The target is the Na+-translocating membrane potential-generating system MpsC domain-containing protein from unclassified Anaerolineae.

Target sequence: MAAVDSQEQYADLAQALQEFWEAYTGVRPARVRVAAGARAIAVWLEKAISPAEQQMASTQAGSEILQELEKRILEQAKPHIQQLVDEAIQHKSILAEVHLDLATGNVLGFFQLE

Starting minibinder sequence: SRRRRRRFRKALEVARKLVEELREEGLEDLADAFEKFYRGIQEEFESGREELVQAYLEVFAKKFFFFAMRRLDRYRNRERIRELFEELRRIVRQ

Folding the sequences together gives this model.
Amino acid sequence: MAAVDSQEQYADLAQALQEFWEAYTGVRPARVRVAAGARAIAVWLEKAISPAEQQMASTQAGSEILQELEKRILEQAKPHIQQLVDEAIQHKSILAEVHLDLATGNVLGFFQLE
Amino acid sequence: SRRRRRRFRKALEVARKLVEELREEGLEDLADAFEKFYRGIQEEFESGREELVQAYLEVFAKKFFFFAMRRLDRYRNRERIRELFEELRRIVRQ
């Protein structure tokens, strides 16, 4: 990742995303990872759903019940996550994609810079 | 048990009313998401999976807290929503 400015900048963004997600959903991700390159930034929020949600998602019926609400939660969260990312890199991202993998409980965000 | 089943029926009725209040506030997308949620729980209840129903109602209440109740001061019907949500929490904790 050629555009990395400092470990402190990544650590600050990771902490900000972790705090945002906890404030927004009530679940503190176990870890947030950030990988930045010249043209894109990826973020991972690990274990971003509660143990009860993970148990619910372990079955097809529970996953289907949960899926629409989680999709809406992510769409509402996306501009806030994007703002945190844009502020950390001091650049406006062009495209933002954020996905929740219910099987793992991980949220993956991808932000294109150009 | 009959006692637990009556409790679940009451919780689902309260969840339905909470969704109706969101819809009356004009929060159609949020109401649609929560409606799909409680209808899914209702299907599990009717299938007899009572242990799953308790866990699902706990998730419903937690999600409703974070995505609806934390904006409570924005609602014209906030006292009604507060009453219904407190009733739901009470039932789910039993």
């Amino acid at each position: 990742m050629a555009a990395v400015d400092s470990q402190e900048q990544y650590a600050d963004l990771a902490q900000a995303l972790q705090e945002f997600w906890e404030a927004y959903t009530g679940v503190r991700p176990a870890r947030v990872r950030v990988a930045a390159g010249a043209r894109a930034i990826a973020v991972w929020l690990e274990k971003a759903i509660s143990p009860a949600e993970q148990q619910m998602a372990s079955t097809q019926a529970g996953s289907e019940i949960l899926q629409e609400l989680e999709k809406r939660i992510l769409e509402q969260a996306k501009p806030h996550i994007q703002q945190l990312v844009d502020e950390a890199i001091q650049h406006k991202s062009i495209l933002a994609e954020v996905h929740l993998d219910l099987a793992t409980g991980n949220v993956l965000g991808f932000f294109q810079l150009e | 048990s009959r006692r637990r089943r009556r409790r679940f029926r009451k919780a689902l009725e309260v969840a339905r009313k909470l969704v109706e209040e969101l819809r009356e506030e004009g929060l159609e997308d949020l109401a649609d998401a929560f409606e799909k949620f409680y209808r899914g729980i209702q299907e599990e209840f009717e299938s007899g999976r009572e242990e799953l129903v308790q866990a699902y109602l706990e998730v419903f209440a937690k999600k409703f807290f974070f995505f609806a109740m934390r904006r409570l001061d924005r609602y014209r019907n906030r006292e009604r929503i507060r009453e219904l949500f407190e009733e739901l929490r009470r039932i789910v904790r039993q």

All structures and binding effects here are computed rather than measured.

Step 1 changes the binder's Leu30 to Asp and Glu44 to Asp, both in helix 2. Leu30 rests against target Arg72, while Glu44 only grazes target Ala61 and Ile65. Our model estimates that the pair diminishes binding, so the starting design remains the running best. The variant has no reliable bound structure, so its contacts can't tell us which replacement is responsible.

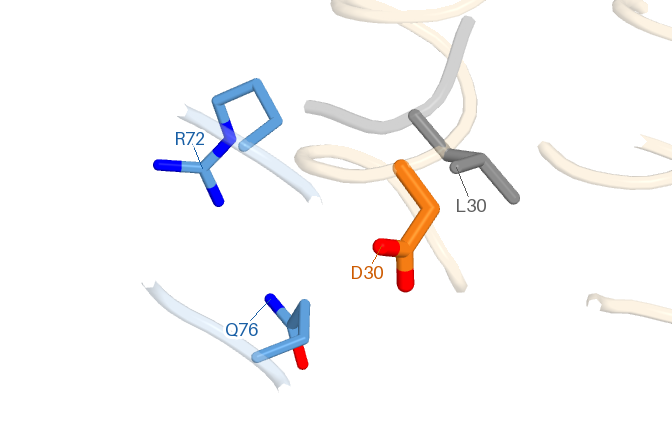
Binder Leu30 to Asp beside target Arg72 and Gln76, with the old side chain in gray, the new one in orange and the target's residues in blue. Each close-up shows one of several predicted models, with close polar atoms joined by dashes; the text counts only contacts that most of the models share.

Step 2 moves to binder helix 3, with Tyr56 to Met and Phe66 to Ala. The tyrosine lies against target Met56 and Ile65, and the phenylalanine against target Thr25 and Gly26. The predicted effect on binding, judged against the running best, is a reduction. The binder can't be placed with confidence, and with two aromatic rings removed at once, neither loss can be singled out.

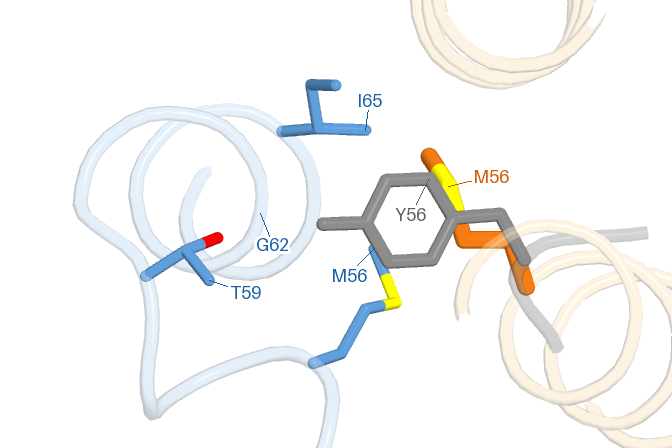
Binder Tyr56 to Met, shown with target Met56, Thr59, Gly62 and Ile65.

Step 3 combines Leu30 to Asp with Val59 to Met in the binder. Leu30 touches target Arg72, and Val59, in helix 3, sits among target Ala52, Glu53 and Met56. This mutant is computed to be affinity-reducing, and no dependable complex emerges. A long methionine may crowd a spot that fits valine, though the aspartate could also contribute.

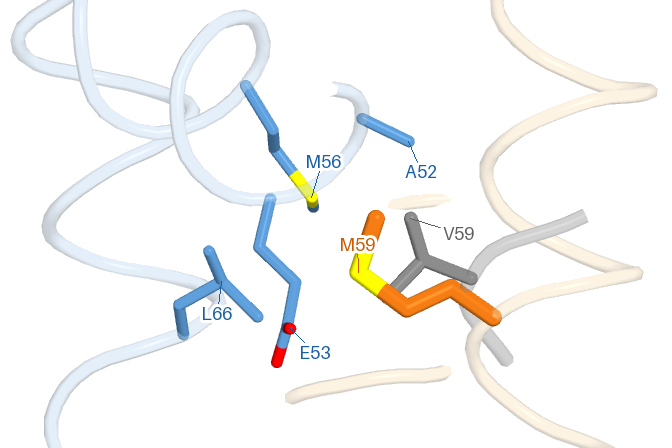
Binder Val59 to Met among target Ala52, Glu53, Met56 and Leu66.

Step 4 tries Phe37 to Leu and Glu44 to Phe in binder helix 2. Phe37 covers a hydrophobic patch of target Met56, Ile65, Leu66 and Leu69, whereas Glu44 just reaches target Ala61 and Ile65. Our model estimates that these replacements weaken binding. The bound arrangement is uncertain, so it is only a guess that a ring at the rim can't make up for one taken from the patch.

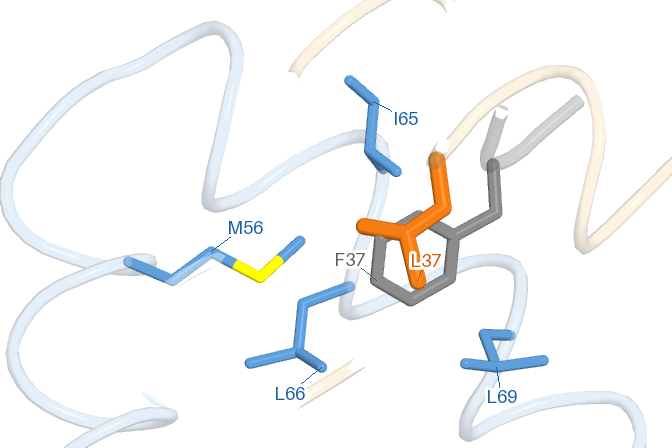
Binder Phe37 to Leu, with target Met56, Ile65, Leu66 and Leu69.

Step 5 changes binder Leu30 to Glu and Glu44 to Ile, revisiting the contact with target Arg72 and the slight one with target Ala61 and Ile65. The modelled effect on binding is neutral, and the starting design stays. Binder Glu30 hydrogen bonds to target Gln76, and binder Phe66 picks up target Tyr24. The isoleucine makes the same glancing contact as before, which suggests position 44 is too peripheral for a hydrophobic side chain to gain much.

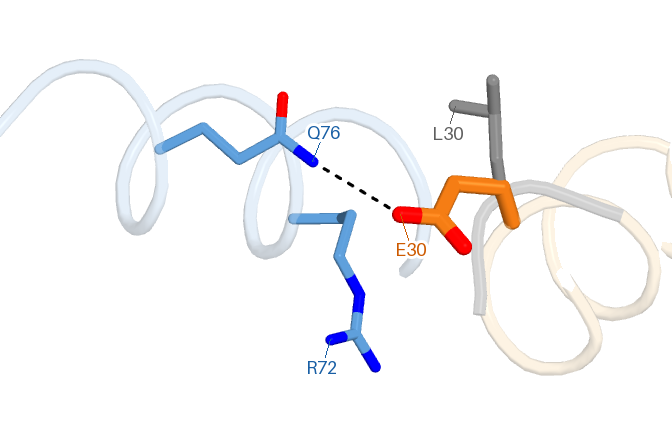
Binder Leu30 to Glu near target Arg72 and Gln76.

Step 6 pairs Leu30 to Asp with Leu52 to Gln in the binder. Leu30 leans on target Arg72, and Leu52, in helix 3, has no lasting contact with the target. The mutant is predicted to be strongly affinity-enhancing and becomes the running best, carrying both replacements forward.

Binder Asp30 now forms a salt bridge with target Arg72, and binder Gln52 hydrogen bonds to both the side chain and backbone of target Gln55. Binder Phe67 loses touch with target Tyr24. Each leucine has given way to a group that complements a polar neighbor, which plausibly explains the gain, but this step alone can't divide the credit.

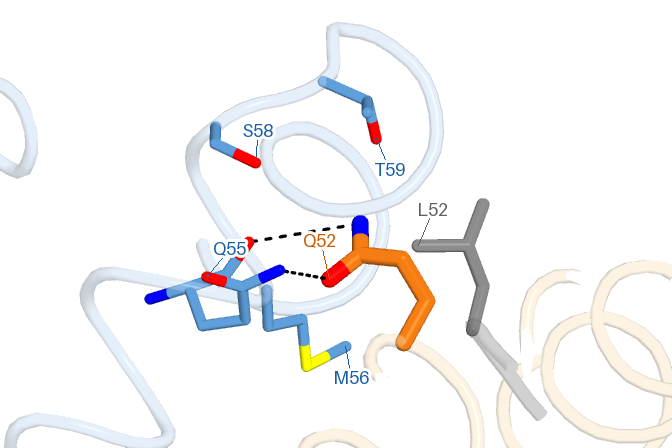
Binder Leu52 to Gln, with target Gln55, Met56, Ser58 and Thr59.

Step 7 makes one replacement in binder helix 3, Lys63 to Glu. The lysine forms salt bridges with target Glu53 and Glu70 and lays its chain along target Leu69 and Ile73. Our model estimates that this diminishes binding, so the lysine stays. Glutamate keeps the nonpolar contacts but puts a negative charge beside both target glutamates. Repulsion and the lost bridges are the likely cost, even though binder Lys62 now pairs with target Glu53 and touches target Thr25.

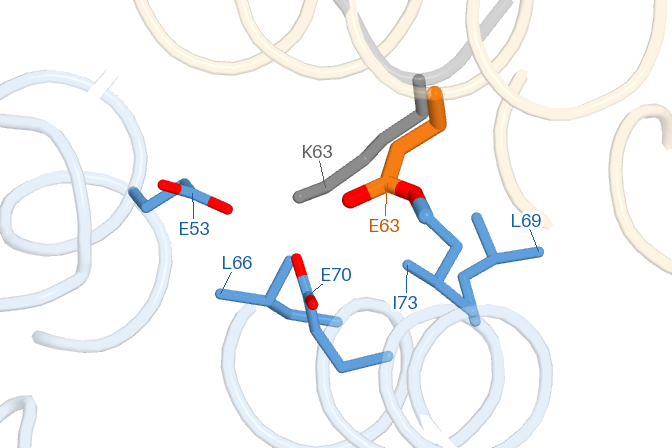
Binder Lys63 to Glu among target Glu53, Leu69, Glu70 and Ile73.

Step 8 changes Ala55 to Leu and Phe67 to Tyr in binder helix 3. The alanine touches target Ala52 and Gln55, and the phenylalanine lies over target Arg72, Ile73 and Gln76. Against the running best, the expected effect on binding is neutral, and neither is kept. The leucine additionally reaches target Met56, while the tyrosine hydrogen bonds to target Gln76 but leaves Arg72. These changes may offset each other, or may simply matter little.

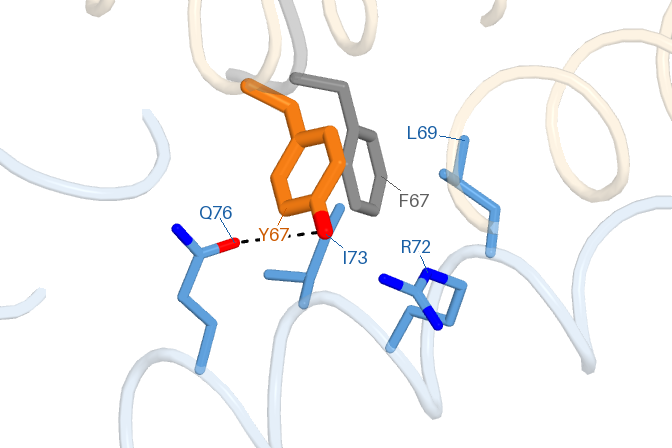
Binder Phe67 to Tyr beside target Leu69, Arg72, Ile73 and Gln76.

Step 9 tries Tyr56 to His and Glu58 to Tyr in the same binder helix. Tyr56 presses against target Met56 and hydrogen bonds to the backbone of target Gly62, while Glu58 touches target Ala52. The computed classification is affinity-reducing. Both new side chains keep those packing contacts, but the bond to Gly62 is gone. Histidine may be too short to make it, although a cost from position 58 can't be excluded.

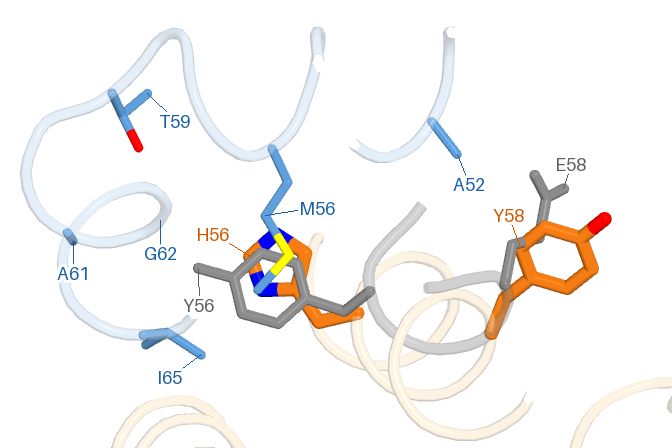
Binder Tyr56 to His and Glu58 to Tyr, with target Ala52, Met56, Gly62 and Ile65.

Step 10 changes binder Gln52 to Leu, the residue it started as. The glutamine hydrogen bonds to the backbone and side chain of target Gln55. Our model estimates that this greatly diminishes binding, so Gln52 stays. Leucine's side chain can't form hydrogen bonds and finds no steady partner. Since binder Asp30 is still present, this isolates the glutamine as a major contributor, probably through its amide's grip on target Gln55.

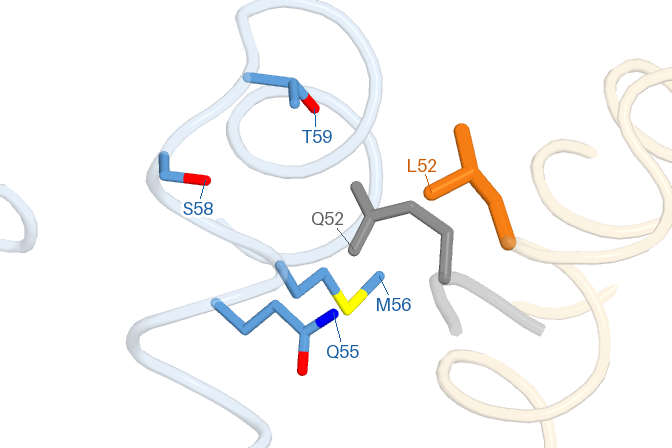
Binder Gln52 to Leu near target Gln55, Met56, Ser58 and Thr59.

Step 11 changes binder Lys36 to Ser and Lys63 to Trp. Lys36, in helix 2, has a salt bridge to target Glu68. Lys63 bridges target Glu53 and Glu70 and touches Leu69 and Ile73. The predicted effect on binding is a large reduction.

The serine merely brushes target Ile65. The tryptophan lies on target Leu69, Glu70 and Ile73 and hydrogen bonds to Glu53. Elsewhere, binder Phe34 loses target Leu69, and binder Lys62 gains a salt bridge to target Glu53. Removing two positive charges from an acidic surface is the likeliest explanation, though the indole's bulk may add to it.

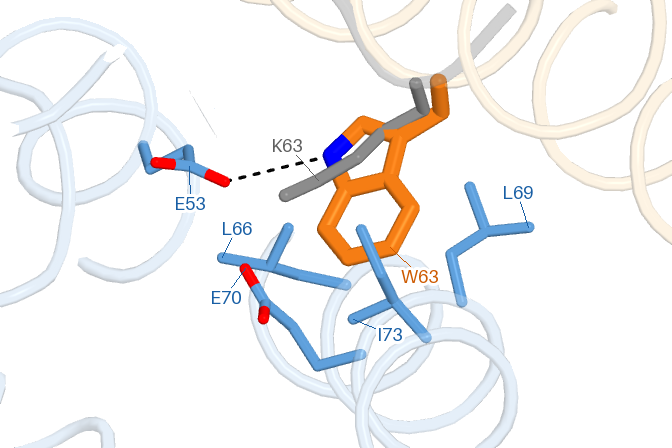
Binder Lys63 to Trp among target Glu53, Leu69, Glu70 and Ile73.

Step 12 combines binder Ala33 to Ile, in helix 2, with Phe67 to Leu. The alanine touches target Leu69, and the ring covers target Arg72, Ile73 and Gln76. The mutant is modelled as affinity-neutral and isn't carried forward. Isoleucine spreads across target Glu68, Leu69 and Arg72, while leucine retains only target Ile73, so packing gained at one site may balance packing lost at the other.

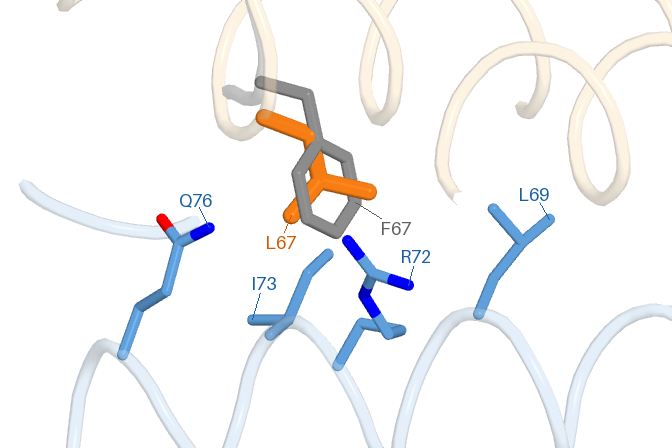
Binder Phe67 to Leu, with target Leu69, Arg72, Ile73 and Gln76.

Step 13 makes Phe66 to Ala and Arg70 to Pro in binder helix 3. In the running best, Phe66 contacts target Tyr24 and Ile73. Arg70 also touches Tyr24 and hydrogen bonds to the target backbone at Ala23 and Tyr24. Our model estimates that the pair lowers binding.

Both new residues touch target Tyr24, the binder backbone at 66 and 67 hydrogen bonds to target Gln76, and binder Lys63 settles against target Glu70. The arginine's hydrogen bonds are lost, however, and proline tends to disrupt helices. Either could outweigh the new contacts.

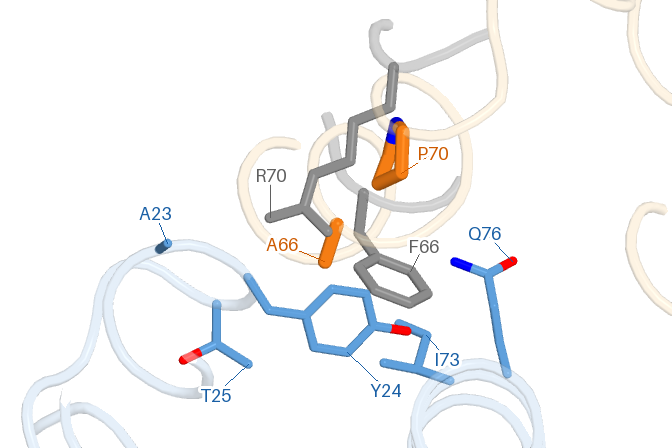
Binder Phe66 to Ala and Arg70 to Pro beside target Ala23, Tyr24, Ile73 and Gln76.

Step 14 changes binder Lys63 to Arg and Phe66 to Leu. The lysine pairs with target Glu53 and Glu70 and lies along Leu69 and Ile73, and the phenylalanine meets target Tyr24 and Ile73. The computed effect on binding is neutral, leaving the running best unchanged. Arginine keeps both salt bridges and the Ile73 contact, and leucine keeps both of the ring's partners. This fits the idea that positive charge matters more than exact shape at position 63.

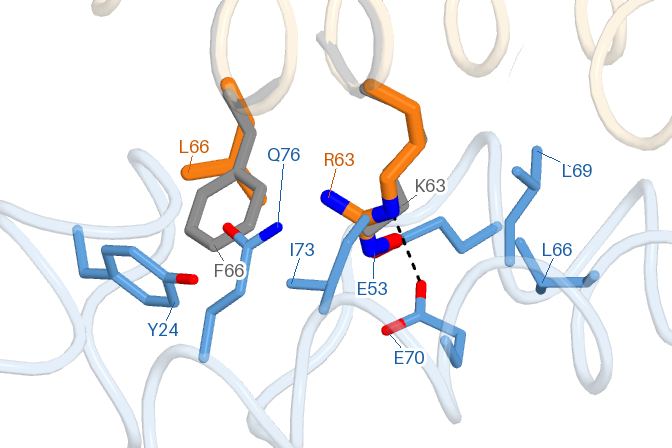
Binder Lys63 to Arg and Phe66 to Leu, with target Tyr24, Glu53, Glu70 and Ile73.

Step 15 tries binder Phe66 to Ala alone, replacing the ring that sits against target Tyr24 and Ile73. The mutant is predicted to be affinity-enhancing and becomes the running best. Alanine hardly reaches target Tyr24, but binder Gln52 adds hydrogen bonds to target Thr59 and the backbone of target Met56. Binder Lys63 gains target Thr25, while it and binder Phe34 both lose target Leu69.

The local contacts don't explain the gain, so perhaps the smaller residue lets helix 3 seat differently. Step 13 differs from this variant only by Pro70, which points to the proline as the liability there.

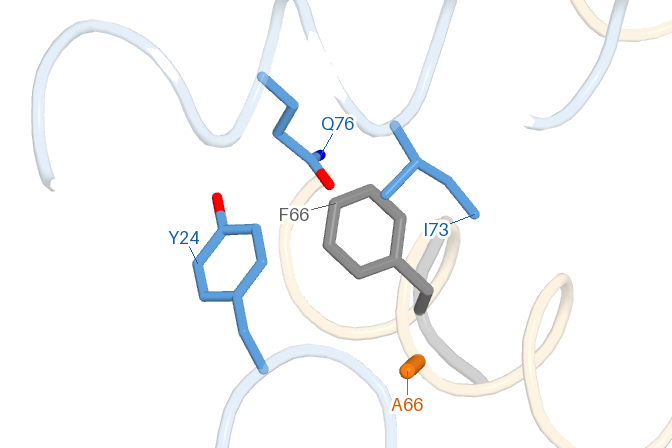
Binder Phe66 to Ala near target Tyr24, Ile73 and Gln76.

Step 16 changes binder Phe37 to Val, where the ring now contacts target Met56 and Ile65. Our model estimates that binding is essentially unchanged, and the phenylalanine stays. Valine touches only target Ile65. Binder Phe34 and Lys63 regain target Leu69, binder Asp29 and Ala33 lose contacts with target Arg72, and binder Gln52 trades its bond to the backbone of target Gln55 for packing against that residue. The interface seems able to adjust around a smaller hydrophobic side chain in this background.

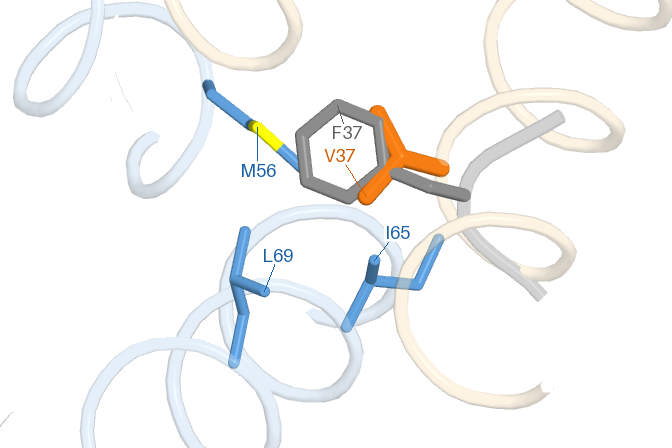
Binder Phe37 to Val, with target Met56, Ile65 and Leu69.

The best design overall comes from step 15. It carries Leu30 to Asp, Leu52 to Gln and Phe66 to Ala, and is predicted to bind far better than the start.

Final sequence: SRRRRRRFRKALEVARKLVEELREEGLEDDADAFEKFYRGIQEEFESGREEQVQAYLEVFAKKFFAFAMRRLDRYRNRERIRELFEELRRIVRQ

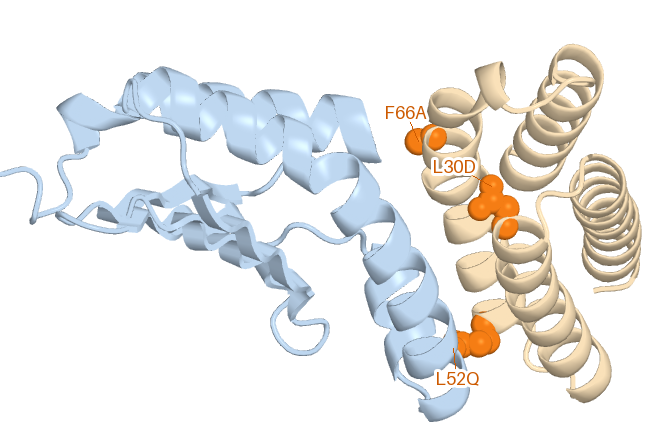
The whole final complex, with the target in pale blue, the binder in pale orange and the side chains that differ from the start as orange spheres.

Against this target, the predictions favor a binder whose helix 3 supplies two polar anchors. One is glutamine at 52, hydrogen bonding to target Gln55, Met56 and Thr59. The other is a positive side chain at 63, between target Glu53 and Glu70. Between them, the favored design keeps binder Tyr56, which reaches the backbone of target Gly62, and a compact Val59 against target Ala52 and Met56. Further along, the predictions prefer a small residue at binder position 66, with Arg70 bonding to the backbone of target Tyr24.

On helix 2, the favored design matches charges, with binder Asp30 facing target Arg72 and binder Lys36 facing target Glu68, though neither is tested on its own. Binder positions 33, 37, 55 and 67 provide packing and appear to accept some change in size, with no predicted gain. The replacements to avoid are leucine at 52, a negative charge at 63, proline at 70, and removing the positive charges at 36 and 63 together.